# Substitutions in a minibinder against polyketide cyclase

The target is polyketide cyclase from Chromatiaceae.

Target sequence: MLTSQAEIHVERAPEQVFQFVAEDFLHNYPRWSPEVRSLEALTDGPMQVGWTARQVRFDRGRRTDSQFRVTTFESGRQITFKELSDTYLIDYRFEALDGGTRVAFTFELEGLTGAMRPFENMVRRVLQETADRMMNNLKSLIEEELASQPC

Starting binder sequence: DSASEDEMADIIALMRALIDLFDRLLDDDDIDIDDLAERLGELQYAISHMRAYLRALEDDEDFTDDADRRLIRRLLSRLEDADREAQRRLRRQQ

Modelled complex:
């Protein structure tokens, strides 16, 4: 099991941050993770447990095509996505802190097999760097977008 | 077969990611020397295994395309350049 974690502090209320990340995920996710080349909802209706999507990513020339579902949805507090074959898990947690929101991101990847096994530490470093950059992008997007709103 | 193609694509993507990571690392004038040394040790371990992987591909000519072997060889050479540059930097700061 490979895990990467990153956290940021966003100078906005948890309700606003959760709206951006979780409720508006279909629109916003490719903006904070530019590796996402396409993202398509496979279920109708709002973000909720059972909401399902397909993404195509390009990570340094590696194309992946996966489907995932929401497995936890606690408004203002948590959203979790799992790939349908349990290959990966993505979790966002939201906590009011110091007049803003702490956002904790976790990514879990199924362990490496075959010829990839010796590279576990380097893969972990790449996953961690990706998480750090992605979460910094997310912070900037939320603070920038919400600063532009009237009132 | 498609499992072997996915594995090769994963290794190639990792090689590209490591090249990018080390290009940024070596461009950082303020890097902690102990952190650089640790990351260099991990890179050298990865290079060792990537060489072994390339040798296995070269020994199995029926399995892999010449273009794929050439690509892996080129990327490995880029990683070996990063290794040498990092070693030079460590020596300057010791």
């Amino acid at each position: 099991m490979l895990t990467s974690q990153a956290e940021i502090h966003v100078e906005r209320a948890p309700e606003q941050v959760f709206q951006f990340v979780a409720e508006d995920f279909l629109h916003n996710y490719p903006r904070w993770s530019p590796e996402v080349r396409s993202l398509e909802a496979l279920t109708d209706g709002p973000m909720q447990v059972g909401w399902t999507a397909r993404q195509v990513r390009f990570d340094r020339g590696r194309r992946t095509d996966s489907q995932f579902r929401v497995t936890t949805f606690e408004s203002g507090r948590q959203i979790t996505f799992k790939e349908l074959s349990d290959t990966y898990l993505i979790d966002y947690r939201f906590e009011a802190l110091d007049g803003g929101t702490r956002v904790a991101f976790t990514f879990e990847l199924e362990g490496l097999t075959g010829a990839m096994r010796p590279f576990e530490n380097m893969v972990r470093r790449v996953l961690q760097e990706t998480a750090d950059r992605m979460m910094n992008n997310l912070k900037s997007l939320i603070e920038e977008e919400l600063a532009s709103q009237p009132c | 077969d498609s499992a072997s193609e996915d594995e090769m694509a994963d290794i190639i993507a990792l090689m590209r990611a490591l090249i990018d990571l080390f290009d940024r690392l070596l461009d950082d004038d303020d890097i902690d020397i102990d952190d650089l040394a640790e990351r260099l040790g991990e890179l050298q371990y990865a290079i060792s295994h990537m060489r072994a992987y390339l040798r296995a591909l070269e020994d199995d000519e029926d399995f892999t395309d010449d273009a794929d072997r050439r690509l892996i060889r080129r990327l490995l050479s880029r990683l070996e350049d990063a290794d040498r540059e990092a070693q030079r930097r460590l020596r300057r700061q010791q």

All structures and binding effects described here are computed predictions, with no experimental measurement behind them.

## 1. p.Met50Phe

The first step introduces p.Met50Phe in binder helix 2, and the variant ranks better than the starting design. Both side chains lie against Phe119 in a target loop, and binder Ile11 now also reaches target Ala115. A rigid aromatic ring probably complements Phe119 better than flexible methionine does. This design becomes the current lead.

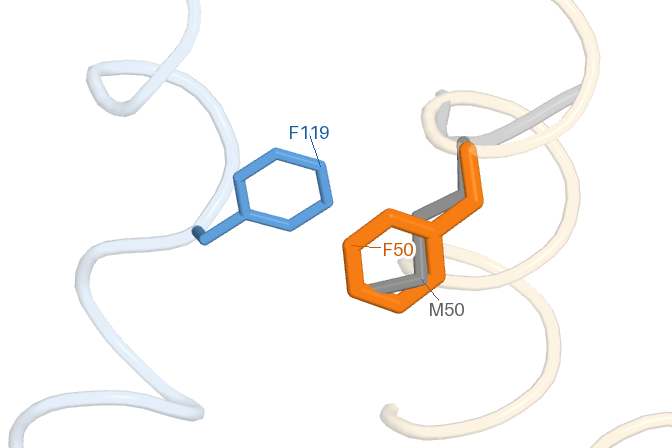
Close-up of p.Met50Phe with target Phe119, showing the old side chain in gray, the new one in orange and the target in blue. Each close-up shows one of several predicted models, with close polar atoms joined by dashes; the text follows the consensus of the predictions, so the two can differ.

## 2. p.Asp10Glu, p.Arg16Lys, p.Leu21Phe and p.Glu38Ser

With p.Asp10Glu, p.Arg16Lys and p.Leu21Phe in helix 1 and p.Glu38Ser in helix 2, the binder is predicted to bind much more weakly than the current lead. Glu10 keeps the salt bridge to target Arg62, but Lys16 loses the hydrogen bond to the backbone of target Arg60. Phe21 leaves target Val126 and only grazes Glu129, while Ser38 gives up the salt bridge to target Arg125. Any of these losses could contribute, and the set is discarded.

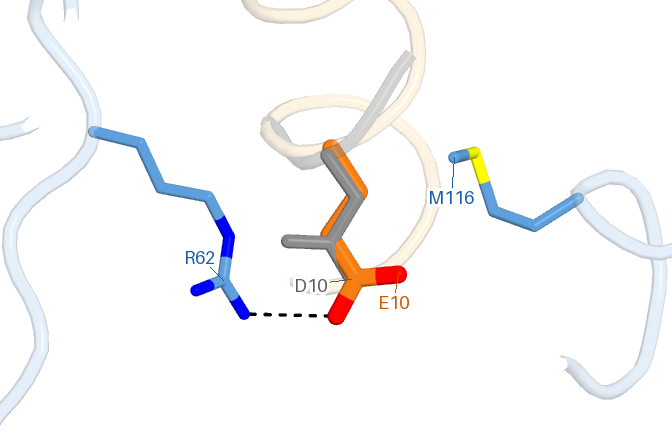
Close-up of p.Asp10Glu with target Arg62 and Met116.

## 3. p.Phe50Ala

The substitution p.Phe50Ala ranks far worse than the current lead. Alanine hardly reaches target Phe119, and contacts from binder Leu14 to target Met116 and from binder Tyr45 to target Pro118 disappear. Removing the ring probably leaves a gap that loosens the fit around this nonpolar loop. Phe50 stays.

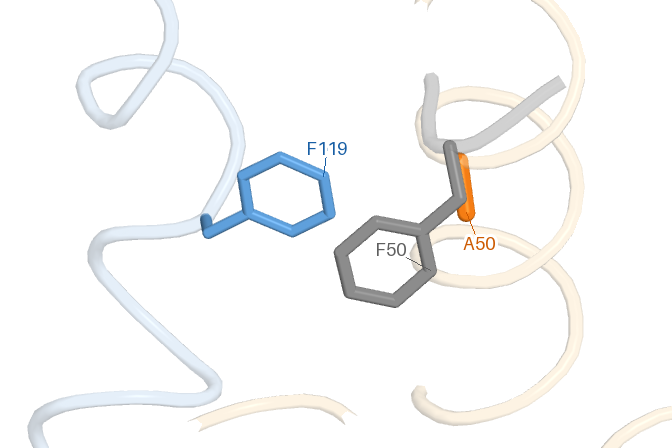
Close-up of p.Phe50Ala with target Phe119.

## 4. p.Ile11Phe, p.Asp20Trp, p.Leu21Trp and p.Glu42Ile

Combining p.Ile11Phe, p.Asp20Trp, p.Leu21Trp and p.Glu42Ile gives a design that ranks far worse, and no reliable binding arrangement emerges. In the current lead, Ile11 sits against target Ala115, Met116 and Phe119, Leu21 meets target Val126 and Glu129, and Asp20 and Glu42 pair with target Arg60 and Arg125, respectively. Crowding by large rings in helix 1 and loss of charge pairing are both plausible causes. None of the substitutions is kept.

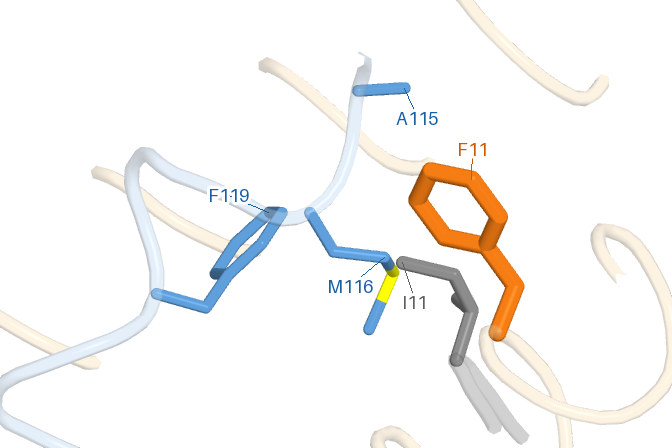
Close-up of p.Ile11Phe with target Ala115, Met116 and Phe119.

## 5. p.Asp6Asn, p.Ala13Thr, p.Ile33Glu and p.Glu42Asp

The set p.Asp6Asn, p.Ala13Thr, p.Ile33Glu and p.Glu42Asp ranks about level with the current lead. In helix 1, residue 6 still only brushes target Arg62, and Thr13 rests against that arginine as alanine did. Residue 33 in helix 2 makes no lasting contact with the target in either form. Asp42 preserves the salt bridge to target Arg125 and the contact with Met122. The main interactions survive, consistent with the outcome, and the current lead is retained.

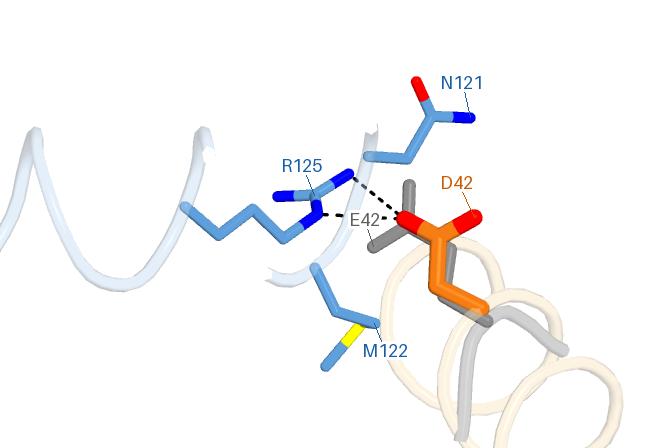
Close-up of p.Glu42Asp with target Asn121, Met122 and Arg125.

## 6. p.Arg69Val

Predicted binding is essentially unchanged by p.Arg69Val in binder helix 3. Neither arginine nor valine engages the target here, which probably explains the tolerance. Nonpolar contact with target Arg62 shifts from binder Ala13 to Asp10, with no evident effect. The substitution is not carried forward.

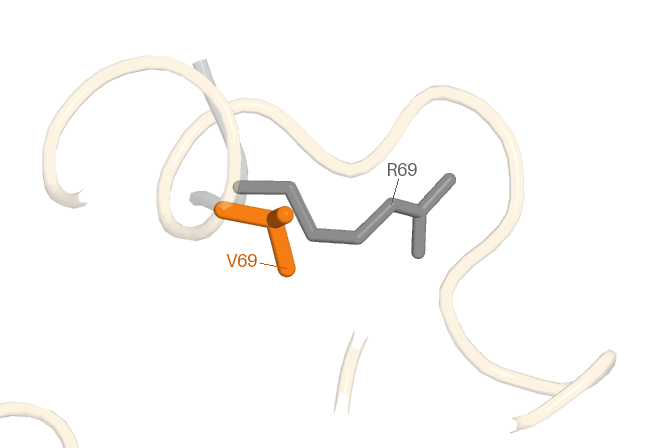
Close-up of p.Arg69Val, with no target residue near enough to be drawn.

## 7. p.Asp10Thr and p.Glu42Gln

Together, p.Asp10Thr and p.Glu42Gln are predicted to make the binder bind more weakly. Thr10 and Gln42 form hydrogen bonds to target Arg62 and Arg125, respectively, where the acidic residues formed salt bridges. Binder Ala9, Ile11 and Leu14 also lose their respective contacts with target Arg62, Ala115 and Met116. Neutral groups may be poorer partners for these arginines, although the two effects cannot be separated. Both acids remain in the current lead.

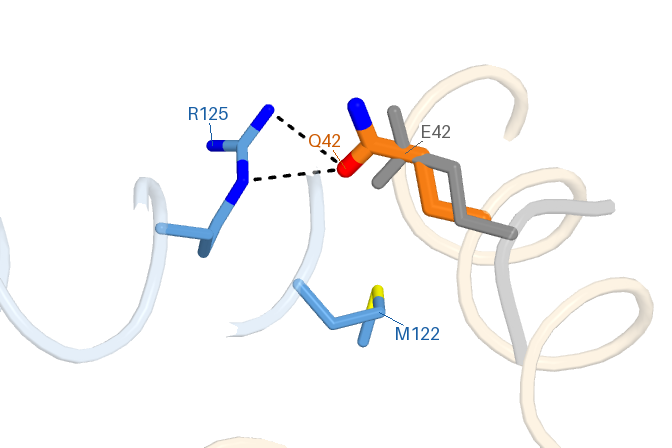
Close-up of p.Glu42Gln with target Met122 and Arg125.

## 8. p.Asp6Met

The variant carrying p.Asp6Met, near the start of helix 1, ranks worse. Aspartate skims target Arg62, whereas methionine has no stable partner on the target. Binder Asp10 gains nonpolar contact with Arg62 while Ala9 loses it. These small shifts do not clearly explain the result, though a polar residue may suit this peripheral site better. The substitution is dropped.

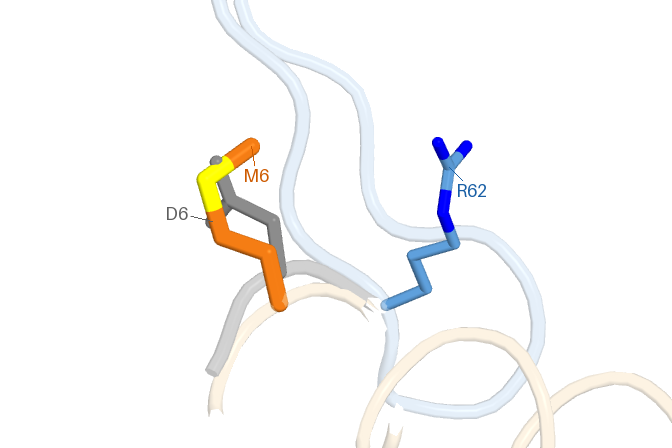
Close-up of p.Asp6Met with target Arg62.

## 9. p.Ala17Met and p.Glu42Lys

Much weaker binding is predicted for p.Ala17Met with p.Glu42Lys, and the binder cannot be placed on the target with confidence. In the current lead, Ala17 of helix 1 fits against target Arg60 and Val126, where methionine may be too long. Lys42 would put a positive charge where glutamate pairs with target Arg125. Either change could be responsible, and neither is adopted.

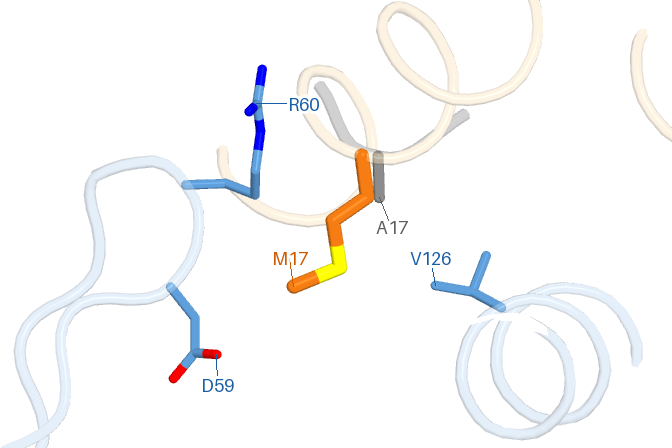
Close-up of p.Ala17Met with target Asp59, Arg60 and Val126.

## 10. p.Ala17Val

On its own, p.Ala17Val ranks worse than the current lead. Valine still touches target Arg60 but no longer meets Val126. Nearby, binder Arg16 loses its nonpolar contact with Arg60, Asp20 its salt bridge to the same residue, and Leu21 its contact with target Glu129. New contacts, including a hydrogen bond from binder Tyr45 to the backbone of target Pro118, do not compensate. The branched side chain appears too bulky for helix 1 to sit closely, so Ala17 stays.

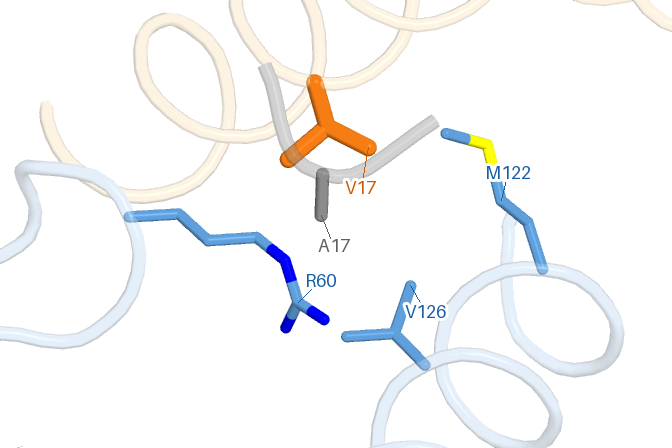
Close-up of p.Ala17Val with target Arg60, Met122 and Val126.

## 11. p.Ala13Thr, p.Arg39Met, p.Ala46Ser and p.His49Gln

A design with p.Ala13Thr in helix 1 and p.Arg39Met, p.Ala46Ser and p.His49Gln in helix 2 is predicted to bind more tightly. Met39 lies along target Arg125 as arginine did, but without bringing a like charge close to it. The others keep their target partners: Arg62 for Thr13, Phe119 for Ser46, and Pro118 and Phe119 for Gln49. Binder Leu14 loses contact with target Met122. Relief of repulsion is a plausible source of the gain, but no variant isolates it. All four substitutions enter the current lead.

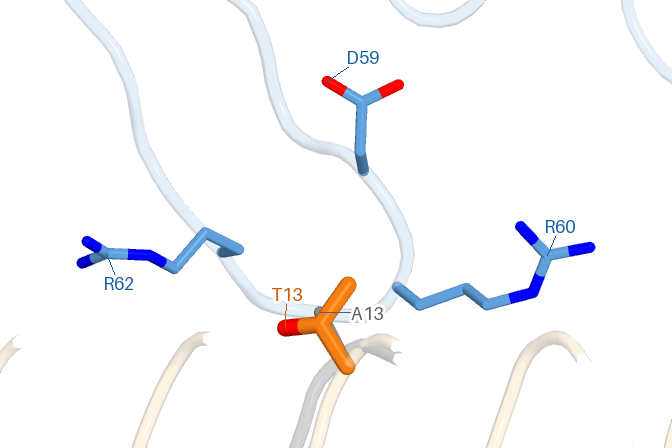
Close-up of p.Ala13Thr with target Asp59, Arg60 and Arg62.

## 12. p.Ala9Thr, p.Glu42Pro, p.Leu43Tyr and p.Phe50Met

This step joins p.Ala9Thr, p.Glu42Pro, p.Leu43Tyr and p.Phe50Met, and it ranks far worse, with no dependable model of the complex. In the current lead, Ala9 touches target Arg62, Glu42 lies against target Asn121 and Met122, and Leu43 only just reaches Met122. Proline could distort helix 2, while Met50 reverses the earlier gain beside target Phe119. The individual effects are unresolved, and the set is rejected.

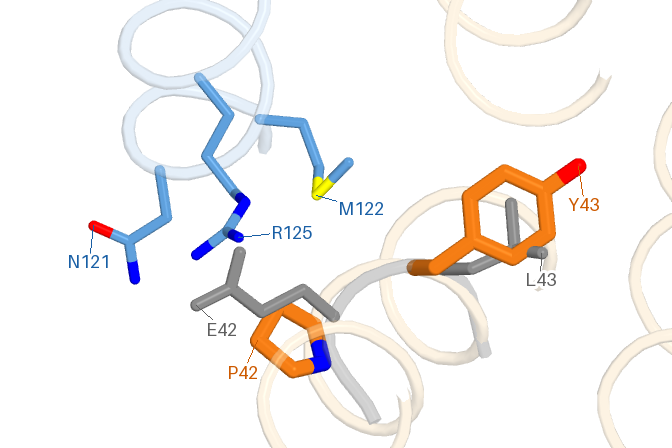
Close-up of p.Glu42Pro and p.Leu43Tyr with target Asn121, Met122 and Arg125.

## 13. p.Asp10Pro, p.Leu18Glu, p.Arg24Gln and p.Met39Val

With p.Asp10Pro, p.Leu18Glu, p.Arg24Gln and p.Met39Val, the design ranks far worse, and its position on the target is uncertain. Pro10 removes the partner of target Arg62 and may bend helix 1. Glu18 places a charge where leucine met nonpolar target Met122. Gln24 removes a like charge near target Arg60 and Arg133 but also a salt bridge to Glu129, and Val39 shortens the side chain beside target Arg125. No single cause can be assigned, and the current lead stands.

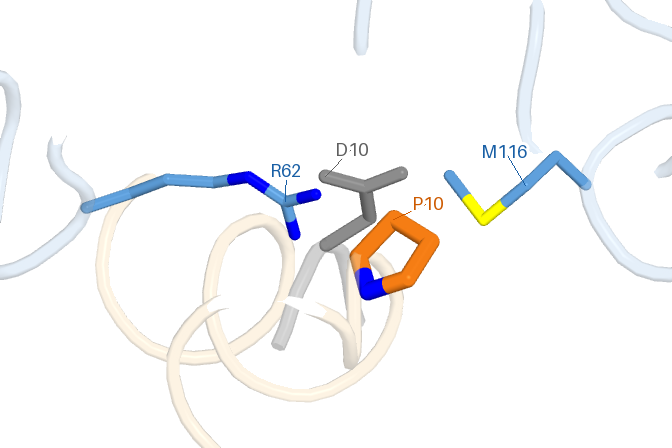
Close-up of p.Asp10Pro with target Arg62 and Met116.

## 14. p.Phe50Tyr

The binder is predicted to bind much more weakly with p.Phe50Tyr. Tyrosine still lies against target Phe119, so the contacts do not account for the drop. One possibility is that the added hydroxyl is crowded, or buried without a hydrogen-bond partner. Phe50 is retained.

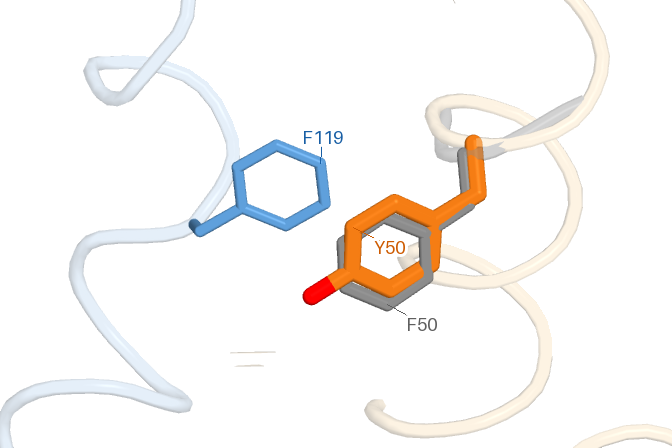
Close-up of p.Phe50Tyr with target Phe119.

## 15. p.Leu18Trp

Introducing p.Leu18Trp in helix 1 yields a design that ranks worse. Tryptophan keeps leucine's contact with target Met122, hydrogen-bonds to its backbone and reaches target Arg125. Binder Leu14, Ser46 and Phe50 gain contact with Met122 while Phe22 loses it, and binder Ile11 and Leu14 separate from target Ala115 and Met116, respectively. The large ring seems to rearrange the interface at the expense of the target loop, and it is not kept.

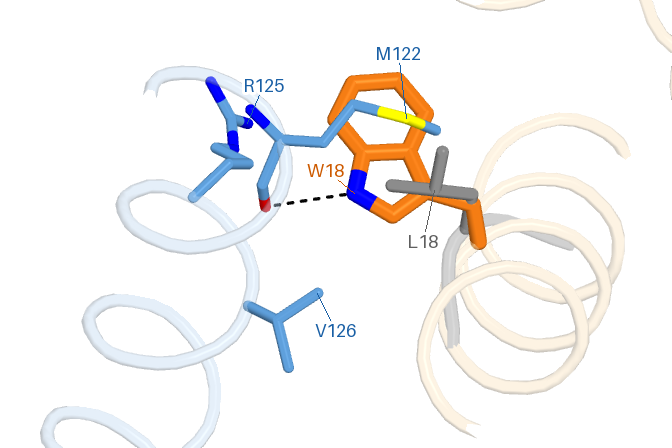
Close-up of p.Leu18Trp with target Met122, Arg125 and Val126.

## 16. p.Asp6Asn and p.Leu18Ile

The pair p.Asp6Asn and p.Leu18Ile ranks better than the current lead. Asn6 remains at the fringe of target Arg62, and Ile18 takes over the contact with target Met122. Binder Asp20 and Glu38 gain close contact with target Arg60 and Arg125, respectively, while binder Phe22 leaves Met122. Isoleucine may let the helices settle closer to these arginines, but neither substitution is tested alone. Both are carried forward.

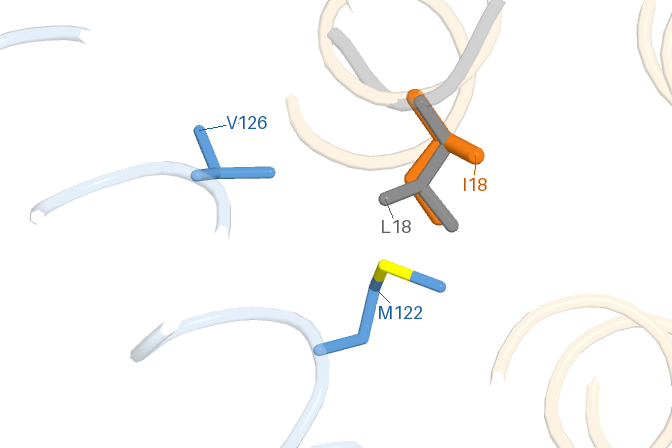
Close-up of p.Leu18Ile with target Met122 and Val126.

## Final design

The design from step 16 is the best overall. It ranks far better than the start, and its interface is predicted with confidence. It carries p.Asp6Asn, p.Ala13Thr, p.Leu18Ile, p.Arg39Met, p.Ala46Ser, p.His49Gln and p.Met50Phe.

Final binder sequence: DSASENEMADIITLMRAIIDLFDRLLDDDDIDIDDLAEMLGELQYSISQFRAYLRALEDDEDFTDDADRRLIRRLLSRLEDADREAQRRLRRQQ

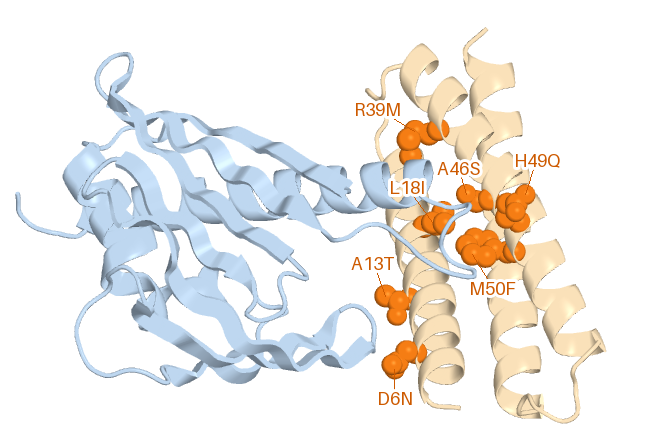
The final complex, with the target in pale blue, the binder in pale orange and side chains that differ from the start as orange spheres.

## What the predictions favor for this target

The predictions favor closely fitted nonpolar side chains over the target loop containing Ala115, Met116 and Phe119 and the helix that follows. The clearest preference is phenylalanine at binder position 50, where methionine ranks lower and alanine and tyrosine fare far worse than phenylalanine. Binder Ile11 and Leu14 cover the same loop. Position 18 suits a medium aliphatic residue against target Met122, and position 17 suits small alanine beside target Arg60 and Val126.

Around this patch, the target's arginines appear to favor acidic partners: binder Asp10 for Arg62, Asp20 for Arg60, and Asp35 and Glu38 for Arg125, with Glu42 alongside. Binder Arg16 adds a hydrogen bond to the backbone of target Arg60, and binder Arg24 pairs with target Glu129. An uncharged residue at binder position 39 and a polar one at position 6 also appear suitable. The evidence for the charge preferences comes from combined substitutions and is less certain.

The predictions disfavor extra bulk at binder positions 17 and 18, even when it adds contacts. Prolines in the interface helices, a charge facing target Met122 and loss of the acidic partners are also best avoided, though each is tested only alongside other changes.